Nanobody substitutions against a bacterial multidrug transporter

The target is a bacterial multidrug transporter, possibly one domain of it: MAKLLFNITNGTNNPTKASLGFMLARTAVEEGHEVQVFLNADAVSLIRKPVLDSLVGLGTGKLSEHFNILVDAKVPIYVSAISCEIRGVTEKDLEEANSIKVFPKTLLNLSLQADRTFVY

The starting nanobody, numbered sequentially along its chain: EVQLVESGGGLVQPGGSLTLSCAASGSISNIIEEAWYRQAPGKKRELVAGIYNEKSAEYMDSVKGRFTISRDNAKNSVYLQMNSLRAEDTAVYYCAAVQLRKDNRPKQYWGQGTLVTVSS

Here is the predicted structure of the unmutated complex.
């Protein structure tokens, strides 16, 4: 059992990597690890419902399936406040996606407490 | 479970100074970020400044160098010192806190807001 942080930076610009990041985070939960997810840059748009419900990676599956498993497992999903402001991700988007907006420096705090950090 | 109460808002002339306070009460353990937001008339709520511990603060560019966020741990209070105020700083200012609960799930709490008016 390890404490794992997934820093996902790809979004609709690279659906395969975006879904891959979520897929591996889900896989880590299934392996019995403590998982946290941080969405940064392009990835913040992934929690908007139209994107969340429609994004599919080539060979990395449906984003919505990975996301729902993570939410059901109570995995914390943090979203960069600065990226949300720039990209128009709203408080309603965050609430509907069970995600919470934090300052970018919170990523550093989480990473310093993690055993391993992965970037997608 | 966490209650946040802002105070210190009011009318101030351009170039003036004002100190906002945010007192936290209730079940306040494991707060991983405290922040100030503001909402100007007709605009979306925007992040202003955040604090992660007594030494780690982050500011949006629009207020950097003029605003200082600080914490008094003995009083469970967060302050926003606002200097060199401009008309564009007129807004309702909200205190927010992100708590990591015992089940490792984050929750964000908001105060009711305090009005700052910068006007001749």
């Amino acid at each position: 059992m390890a404490k794992l942080l997934f820093n996902i930076t790809n979004g609709t610009n690279n659906p395969t990597k975006a879904s891959l990041g979520f897929m591996l985070a889900r896989t880590a939960v299934e392996e019995g690890h403590e998982v946290q997810v941080f969405l940064n840059a392009d990835a913040v748009s992934l929690i908007r419902k139209p994107v969340l419900d429609s994004l599919v990676g080539l060979g990395t599956g449906k984003l919505s399936e990975h996301f729902n498993i993570l939410v059901d497992a109570k995995v914390p999903i943090y979203v960069s406040a600065i990226s949300c402001e720039i990209r128009g991700v709203t408080e309603k988007d965050l609430e509907e996606a069970n995600s919470i907006k934090v300052f970018p420096k919170t990523l550093l705090n989480l990473s310093l407490q993690a055993d391993r950090t992965f970037v997608y | 479970e966490v209650q946040l109460v802002e105070s210190g808002g009011g009318l101030v002339q351009p170039g003036g100074s004002l100190t906002l306070s945010c007192a936290a009460s209730g079940s306040i353990s494991n707060i991983i970020e405290e922040a100030w937001y503001r909402q100007a008339p007709g605009k979306k709520r925007e992040l202003v400044a955040g604090i992660y511990n007594e030494k780690s603060a982050e500011y949006m560019d629009s207020v950097k160098g003029r605003f200082t966020i600080s914490r008094d741990n003995a009083k469970n209070s967060v302050y926003l010192q606002m200097n060199s105020l401009r008309a564009e700083d007129t807004a309702v200012y909200y205190c927010a806190a992100v708590q990591l609960r015992k089940d490792n799930r984050p929750k964000q709490y908001w105060g009711q807001g305090t009005l700052v008016t910068v006007s001749s």

All structures and binding changes here are computer predictions, not laboratory measurements.

1. We begin by changing the nanobody's isoleucine 32 to methionine and proline 106 to methionine. Ile32, in CDR1, rests on target Tyr78, while Pro106, in CDR3, lies against target Pro76, Tyr78 and Ile100. Computed binding goes down, so the starting design remains the current lead. The variant has no reliable pose, leaving no contacts to explain why.

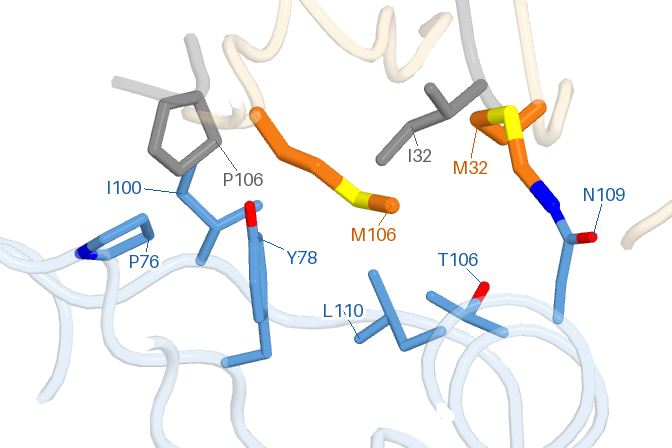
Isoleucine 32 and proline 106 to methionine, with old side chains gray, new ones orange, and target residues including Pro76, Tyr78 and Ile100 blue. Dashes in these pictures mark polar contacts in a single prediction; the description keeps to bonds found in a majority of the models.

2. Next come glutamate 58 to tyrosine in CDR2 and lysine 107 to glutamate in CDR3. Glu58 touches target Phe103 and Lys105, hydrogen bonding to the latter's backbone, while Lys107 grazes target Ile100. This variant ranks worse. It cannot be placed with confidence, so the cause stays open.

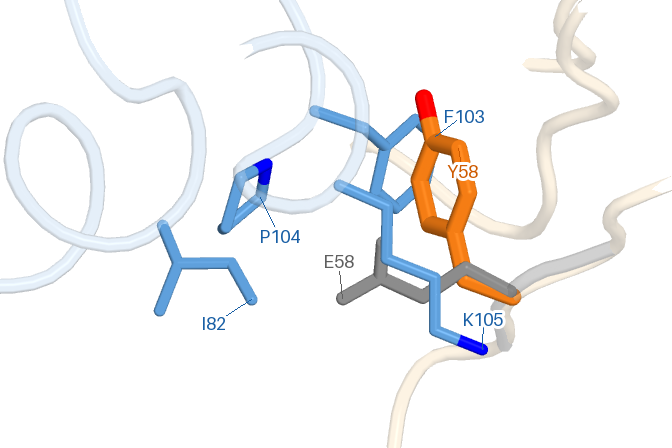
Glutamate 58 to tyrosine, overlaid on the earlier pose beside target Ile82, Phe103 and Lys105.

3. Now take glycine 50 to asparagine and glutamate 58 to lysine, both in CDR2. Gly50 just reaches target Phe103, which Glu58 contacts along with target Lys105. The calculation disfavors the pair. No dependable pose emerges, but a lysine near target Lys105 might be repelled.

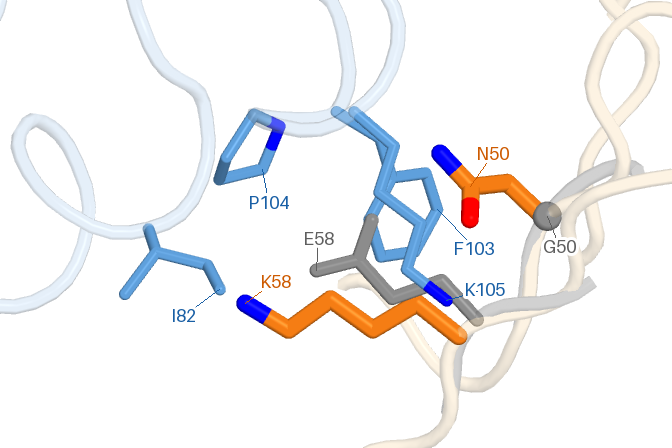
Glycine 50 to asparagine and glutamate 58 to lysine, overlaid on the earlier pose near target Phe103 and Lys105.

4. This variant combines glutamate 33 to phenylalanine with proline 106 to leucine. Glu33, in CDR1, contacts target Val102 and Phe103 and hydrogen bonds to the target's Phe103 backbone and Thr106; Pro106 sits on the patch around target Tyr78. Predicted affinity falls. The pose is uncertain, though a phenylalanine side chain cannot make glutamate's hydrogen bonds, which may matter.

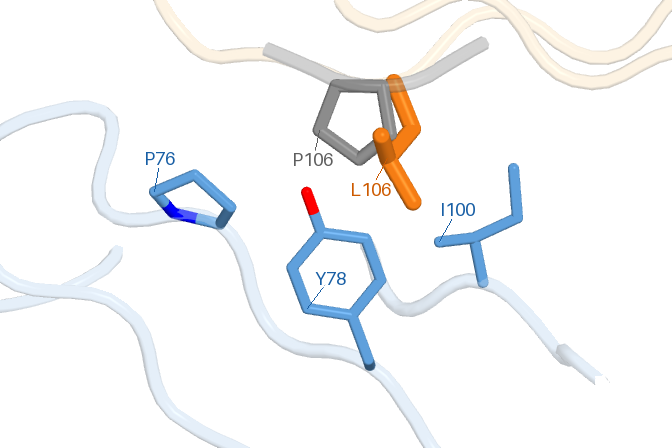
Proline 106 to leucine, overlaid on the earlier pose against target Pro76, Tyr78 and Ile100.

5. At the same sites, facing target Phe103 and Tyr78 respectively, we have glutamate 33 to leucine and proline 106 to tyrosine. Together they are predicted to diminish binding. Again there is no trustworthy pose. Losing the polar group at 33 is one possible cause, and added bulk at 106 another.

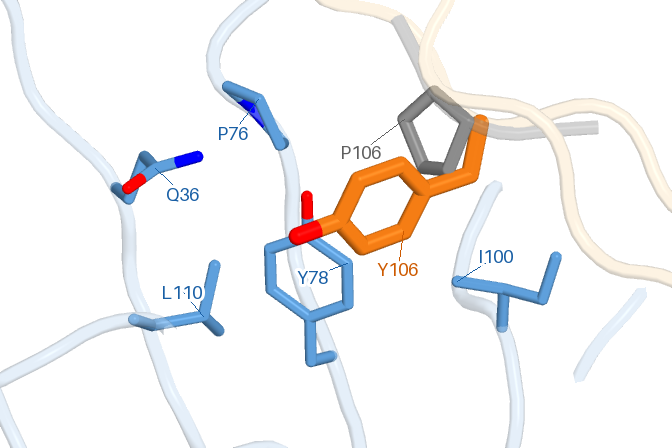
Proline 106 to tyrosine, overlaid on the earlier pose near target Pro76, Tyr78 and Ile100.

6. Now consider glutamate 33 to glutamine with proline 106 to leucine, again replacing the hydrogen bond partner of target Phe103 and Thr106 and the ring beside target Tyr78. Computed binding goes up sharply, and both substitutions are carried forward in the current lead. Gln33 keeps glutamate's contacts without its charge. Leu106 retains proline's contacts, adds target Ser99, and hydrogen bonds through its backbone to target Asn98, plausibly because leucine has the backbone NH that proline lacks. The nanobody's Leu100 and Asn104 also settle onto target Pro76. Variant 4 differs only at 33, so glutamine is clearly favored over phenylalanine there, but we cannot divide the gain over the start between the two substitutions.

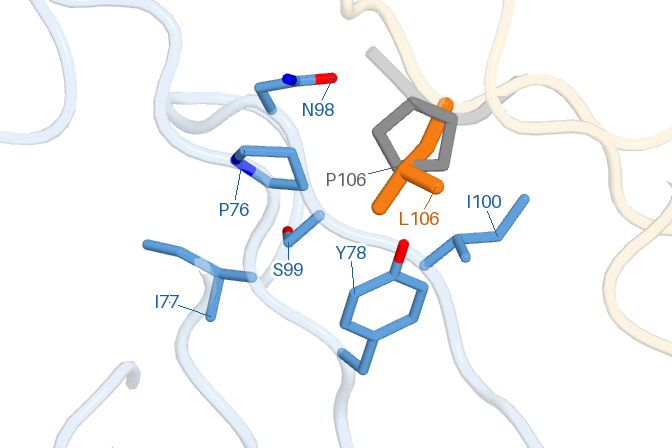
Proline 106 to leucine among target Pro76, Tyr78, Asn98, Ser99 and Ile100.

7. We turn to alanine 57 to threonine in CDR2 and aspartate 103 to glycine in CDR3. The Ala57 backbone hydrogen bonds to target Lys105, while Asp103 has no consistent partner. The variant ranks far worse. The nanobody shifts, Thr57 loses that bond, and Gly103 only brushes target Glu34 and Gln36. CDR3 also gives up contacts with target Ile100 and Pro76, perhaps because glycine loosens the loop or branched threonine disturbs the fit.

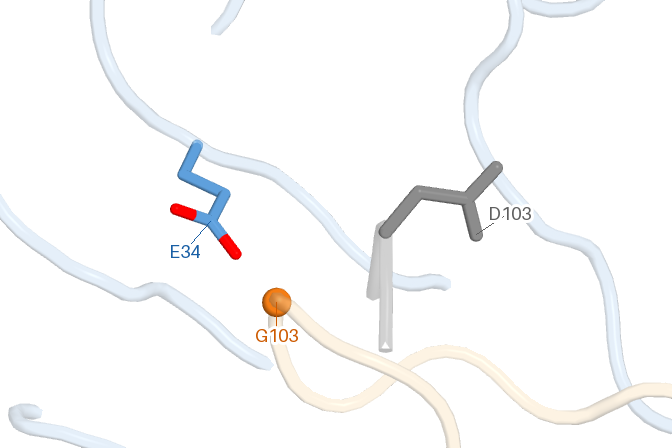
Aspartate 103 to glycine near target Glu34, with the old nanobody overlaid on the new pose.

8. Within CDR2, we next see tyrosine 52 to methionine and glutamate 54 to aspartate. Tyr52 lies against target Lys105 and Asn109, and Glu54 makes no lasting contact. Computed binding drops. In an altered pose, Met52 meets target Phe103, Lys105 and Thr106, and Asp54 forms a salt bridge with that lysine. These gains may not repay the loss of the nanobody's Ala57 hydrogen bond and some CDR3 contacts.

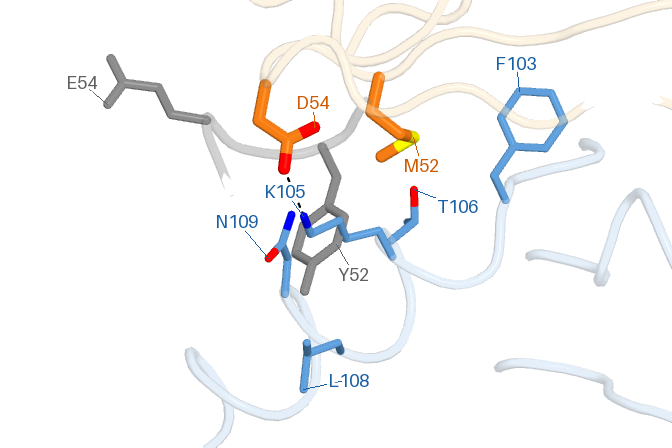
Tyrosine 52 to methionine and glutamate 54 to aspartate beside target Phe103, Lys105, Thr106 and Asn109.

9. Here the substitutions are glycine 50 to methionine and, in CDR3, arginine 105 to glutamine. Gly50 skims target Phe103, and Arg105 sits near the similarly charged target Lys74. Predicted affinity falls steeply. Gln105 scarcely reaches target Asn98, while Met50 takes up target Val102 and Phe103 in a shifted pose. Gln33 loses its hold on both, suggesting that the new bulk displaces a more useful partner.

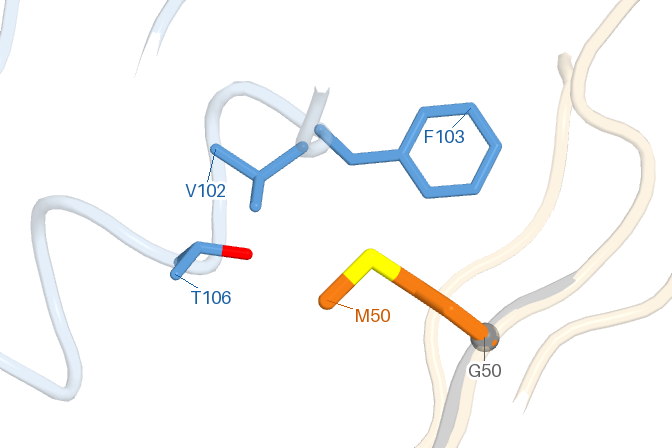
Glycine 50 to methionine near target Val102, Phe103 and Thr106, with the old nanobody overlaid on the new pose.

10. In CDR1, we have isoleucine 32 to valine and alanine 35 to arginine. Ile32 now lightly touches target Tyr78 and Thr106, and Ala35 rests on target Phe103. The calculation strongly disfavors this variant. Without a credible pose, we can only suspect that long, charged arginine fits poorly in alanine's space.

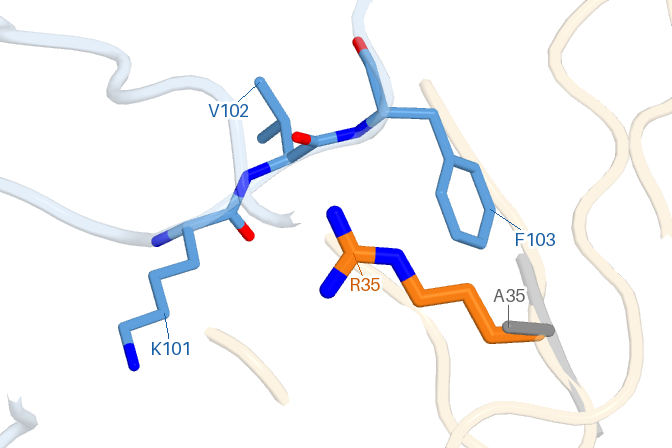
Alanine 35 to arginine, overlaid on the earlier pose beside target Lys101, Val102 and Phe103.

11. This variant pairs isoleucine 32 to valine with tyrosine 52 to methionine. Ile32 grazes target Tyr78 and Thr106, while Tyr52 leans on target Lys105 and Asn109. Predicted affinity rises, and both substitutions join the current lead. Val32 sits against target Tyr78, and Met52 against target Phe103, Lys105 and Thr106. Framework Arg45 gains a salt bridge to target Glu91, although Gln33 loses its bond to target Thr106. Flexible methionine and compact valine may fit these surfaces well together. Each has appeared in a disfavored variant, so the accompanying substitution matters.

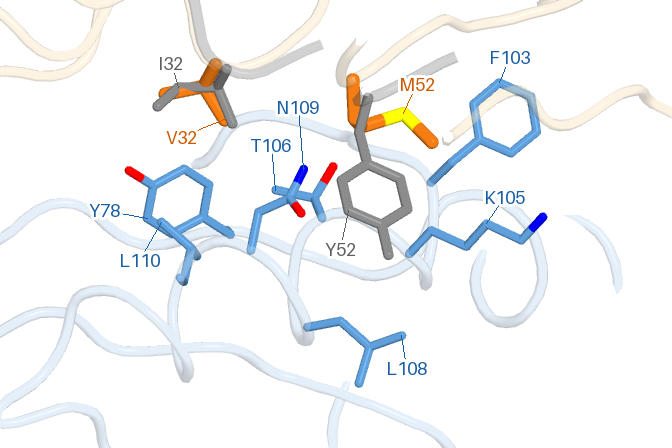
Isoleucine 32 to valine and tyrosine 52 to methionine near target Tyr78, Phe103, Lys105 and Thr106.

12. Next are glutamine 33 to asparagine and, in CDR3, asparagine 104 to isoleucine. Gln33 touches target Val102 and bonds to the target's Phe103 backbone, while Asn104 rests on target Pro76. Computed binding goes down a long way. The pose is unresolved, but the shorter amide at 33 might miss that backbone, and isoleucine might not suit the loop.

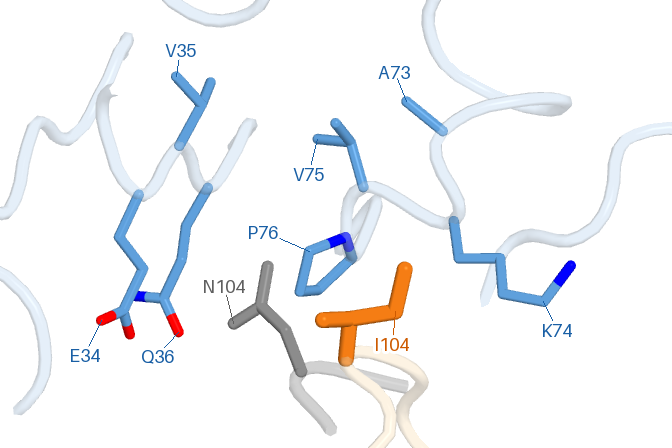
Asparagine 104 to isoleucine, overlaid on the earlier pose near target Glu34, Lys74 and Pro76.

13. Now take tyrosine 59 to phenylalanine in CDR2, with asparagine 104 to leucine. Tyr59 has only glancing contact with target Phe103, and Asn104 lies on target Pro76. The pair ranks worse. Phe59 behaves much as tyrosine does, but Leu104 merely brushes target Lys74 and Pro76, and the Arg45 salt bridge to target Glu91 disappears. A more hydrophobic side chain apparently does not ensure closer packing here.

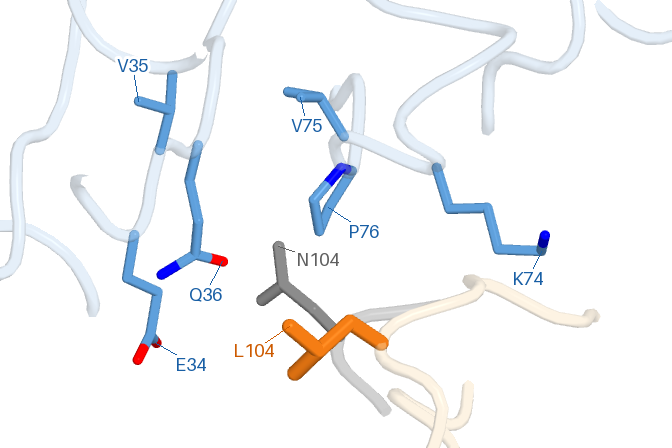
Asparagine 104 to leucine beside target Glu34, Lys74 and Pro76.

14. Two side chains shrink with glutamate 58 to aspartate and asparagine 104 to glycine. Glu58 bonds to the backbone of target Lys105, and Asn104 contacts target Pro76. This is predicted to diminish binding greatly. Asp58 still touches target Phe103 and Lys105 but lacks the hydrogen bond, Gly104 only skims target Lys74, and the bridge to target Glu91 goes. Lost reach at either position could contribute.

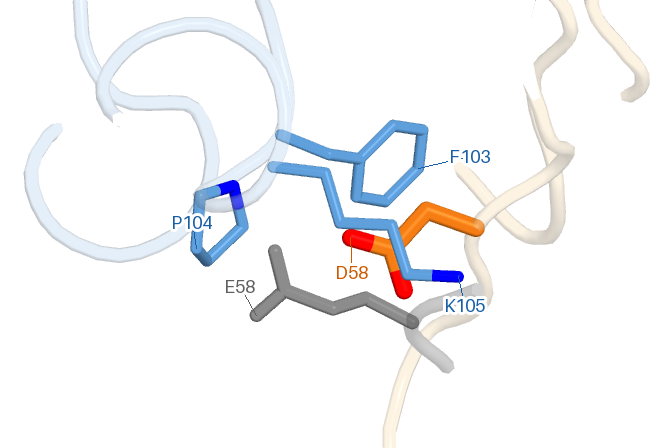
Glutamate 58 to aspartate beside target Phe103, Pro104 and Lys105.

15. Two negative charges arrive with asparagine 53 to aspartate and asparagine 104 to glutamate. Asn53, in CDR2, grazes target Asn109, while Asn104 meets target Pro76. The variant ranks much worse. Asp53 forms a salt bridge with target Lys105 and Glu104 with target Lys3, but Glu104 also approaches the negative target Glu34. The pose changes, separating the nanobody's Val32 from target Tyr78 and breaking the bridge to target Glu91. Repulsion and lost contacts may outweigh the new charge pairs.

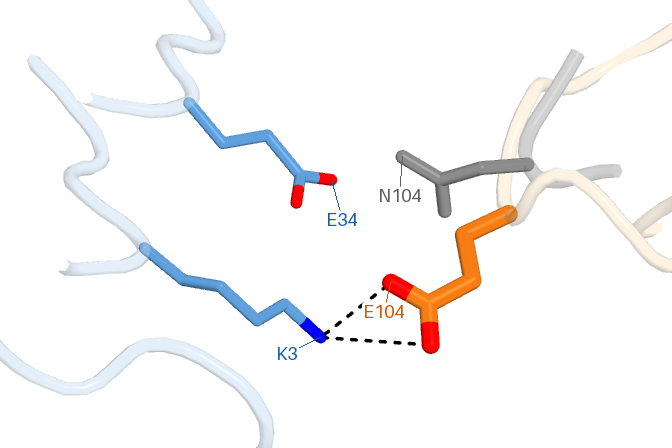
Asparagine 104 to glutamate near target Lys3 and Glu34, with the old nanobody overlaid on the new pose.

16. Consider valine 32 to isoleucine and, in CDR3, leucine 100 to phenylalanine. Val32 contacts target Tyr78, and Leu100 contacts target Pro76. Predicted affinity declines. The nanobody moves, putting Ile32 on target Ile100 and Phe100 on target Lys74, while Gln33 and Met52 lose contacts with target Phe103. One or both larger side chains may push the interface out of register.

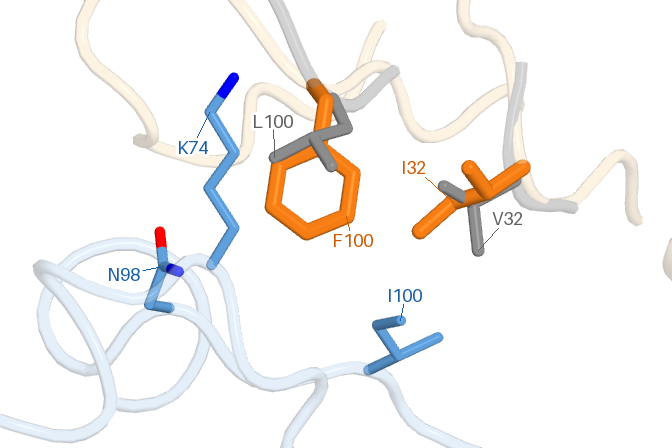
Valine 32 to isoleucine and leucine 100 to phenylalanine near target Lys74, Asn98 and Ile100, with the old nanobody overlaid on the new pose.

17. Here we have glutamate 58 to tyrosine and arginine 105 to tyrosine. Glu58 engages target Phe103 and Lys105, and Arg105 lies against target Lys74. Computed binding is about unchanged, so the current lead stays. In a rearranged pose, Tyr58 meets target Ile82 and Phe103, and Tyr105 meets target Glu34 and Pro76. New aromatic packing and relief of charge repulsion may balance the lost Glu58 hydrogen bond and the contacts surrendered by the nanobody's Val32 and Met52.

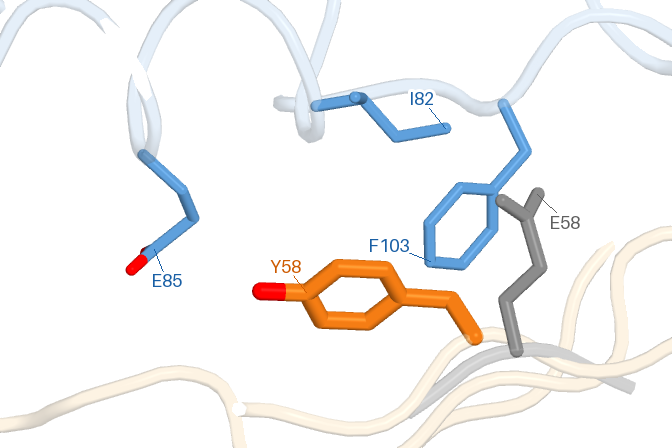
Glutamate 58 to tyrosine near target Ile82, Glu85 and Phe103, with the old nanobody overlaid on the new pose.

The best design overall is variant 11, carrying Val32, Gln33, Met52 and Leu106. It ranks far better than the start, and its interface is predicted with moderate confidence.

Its sequence is: EVQLVESGGGLVQPGGSLTLSCAASGSISNIVQEAWYRQAPGKKRELVAGIMNEKSAEYMDSVKGRFTISRDNAKNSVYLQMNSLRAEDTAVYYCAAVQLRKDNRLKQYWGQGTLVTVSS

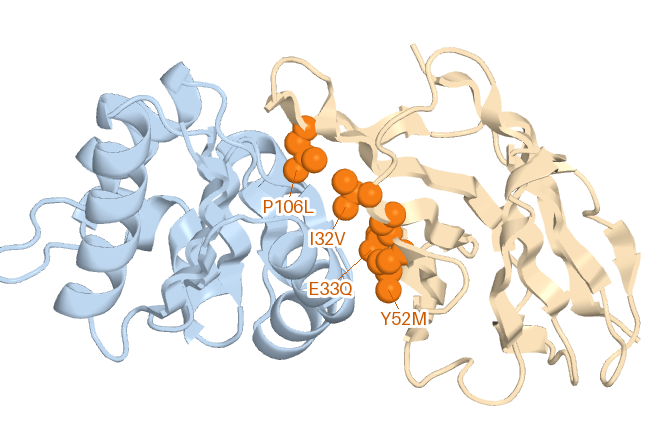
The final complex, with the target pale blue, the nanobody pale orange, and side chains that differ from the start as orange spheres.

So what does this target want from a binder? The predictions favor covering two largely hydrophobic patches. At target Pro76, Tyr78 and Ile100, they favor modest aliphatic side chains, supplied by the nanobody's Val32, Val98, Leu100 and Leu106, with Asn104 alongside. Around target Val102, Phe103 and Lys105, they favor packing by Leu47, Met52 and Met60, together with polar side chains long enough to reach the target backbone, Gln33 and Glu58. The nanobody's Ala57 backbone bond and Arg45 salt bridge add further contacts, and tyrosine at 58 is tolerated when paired with Tyr105.

The calculation disfavors variants with hydrophobic or shorter residues at nanobody position 33, larger ones at 35 or 50, or any tested replacement of Asn104. Because substitutions come in pairs, most of these preferences are inferences. Finally, the predictions favor preserving the existing fit over adding salt bridges to target Lys105, which here come with a shifted pose and lower computed binding.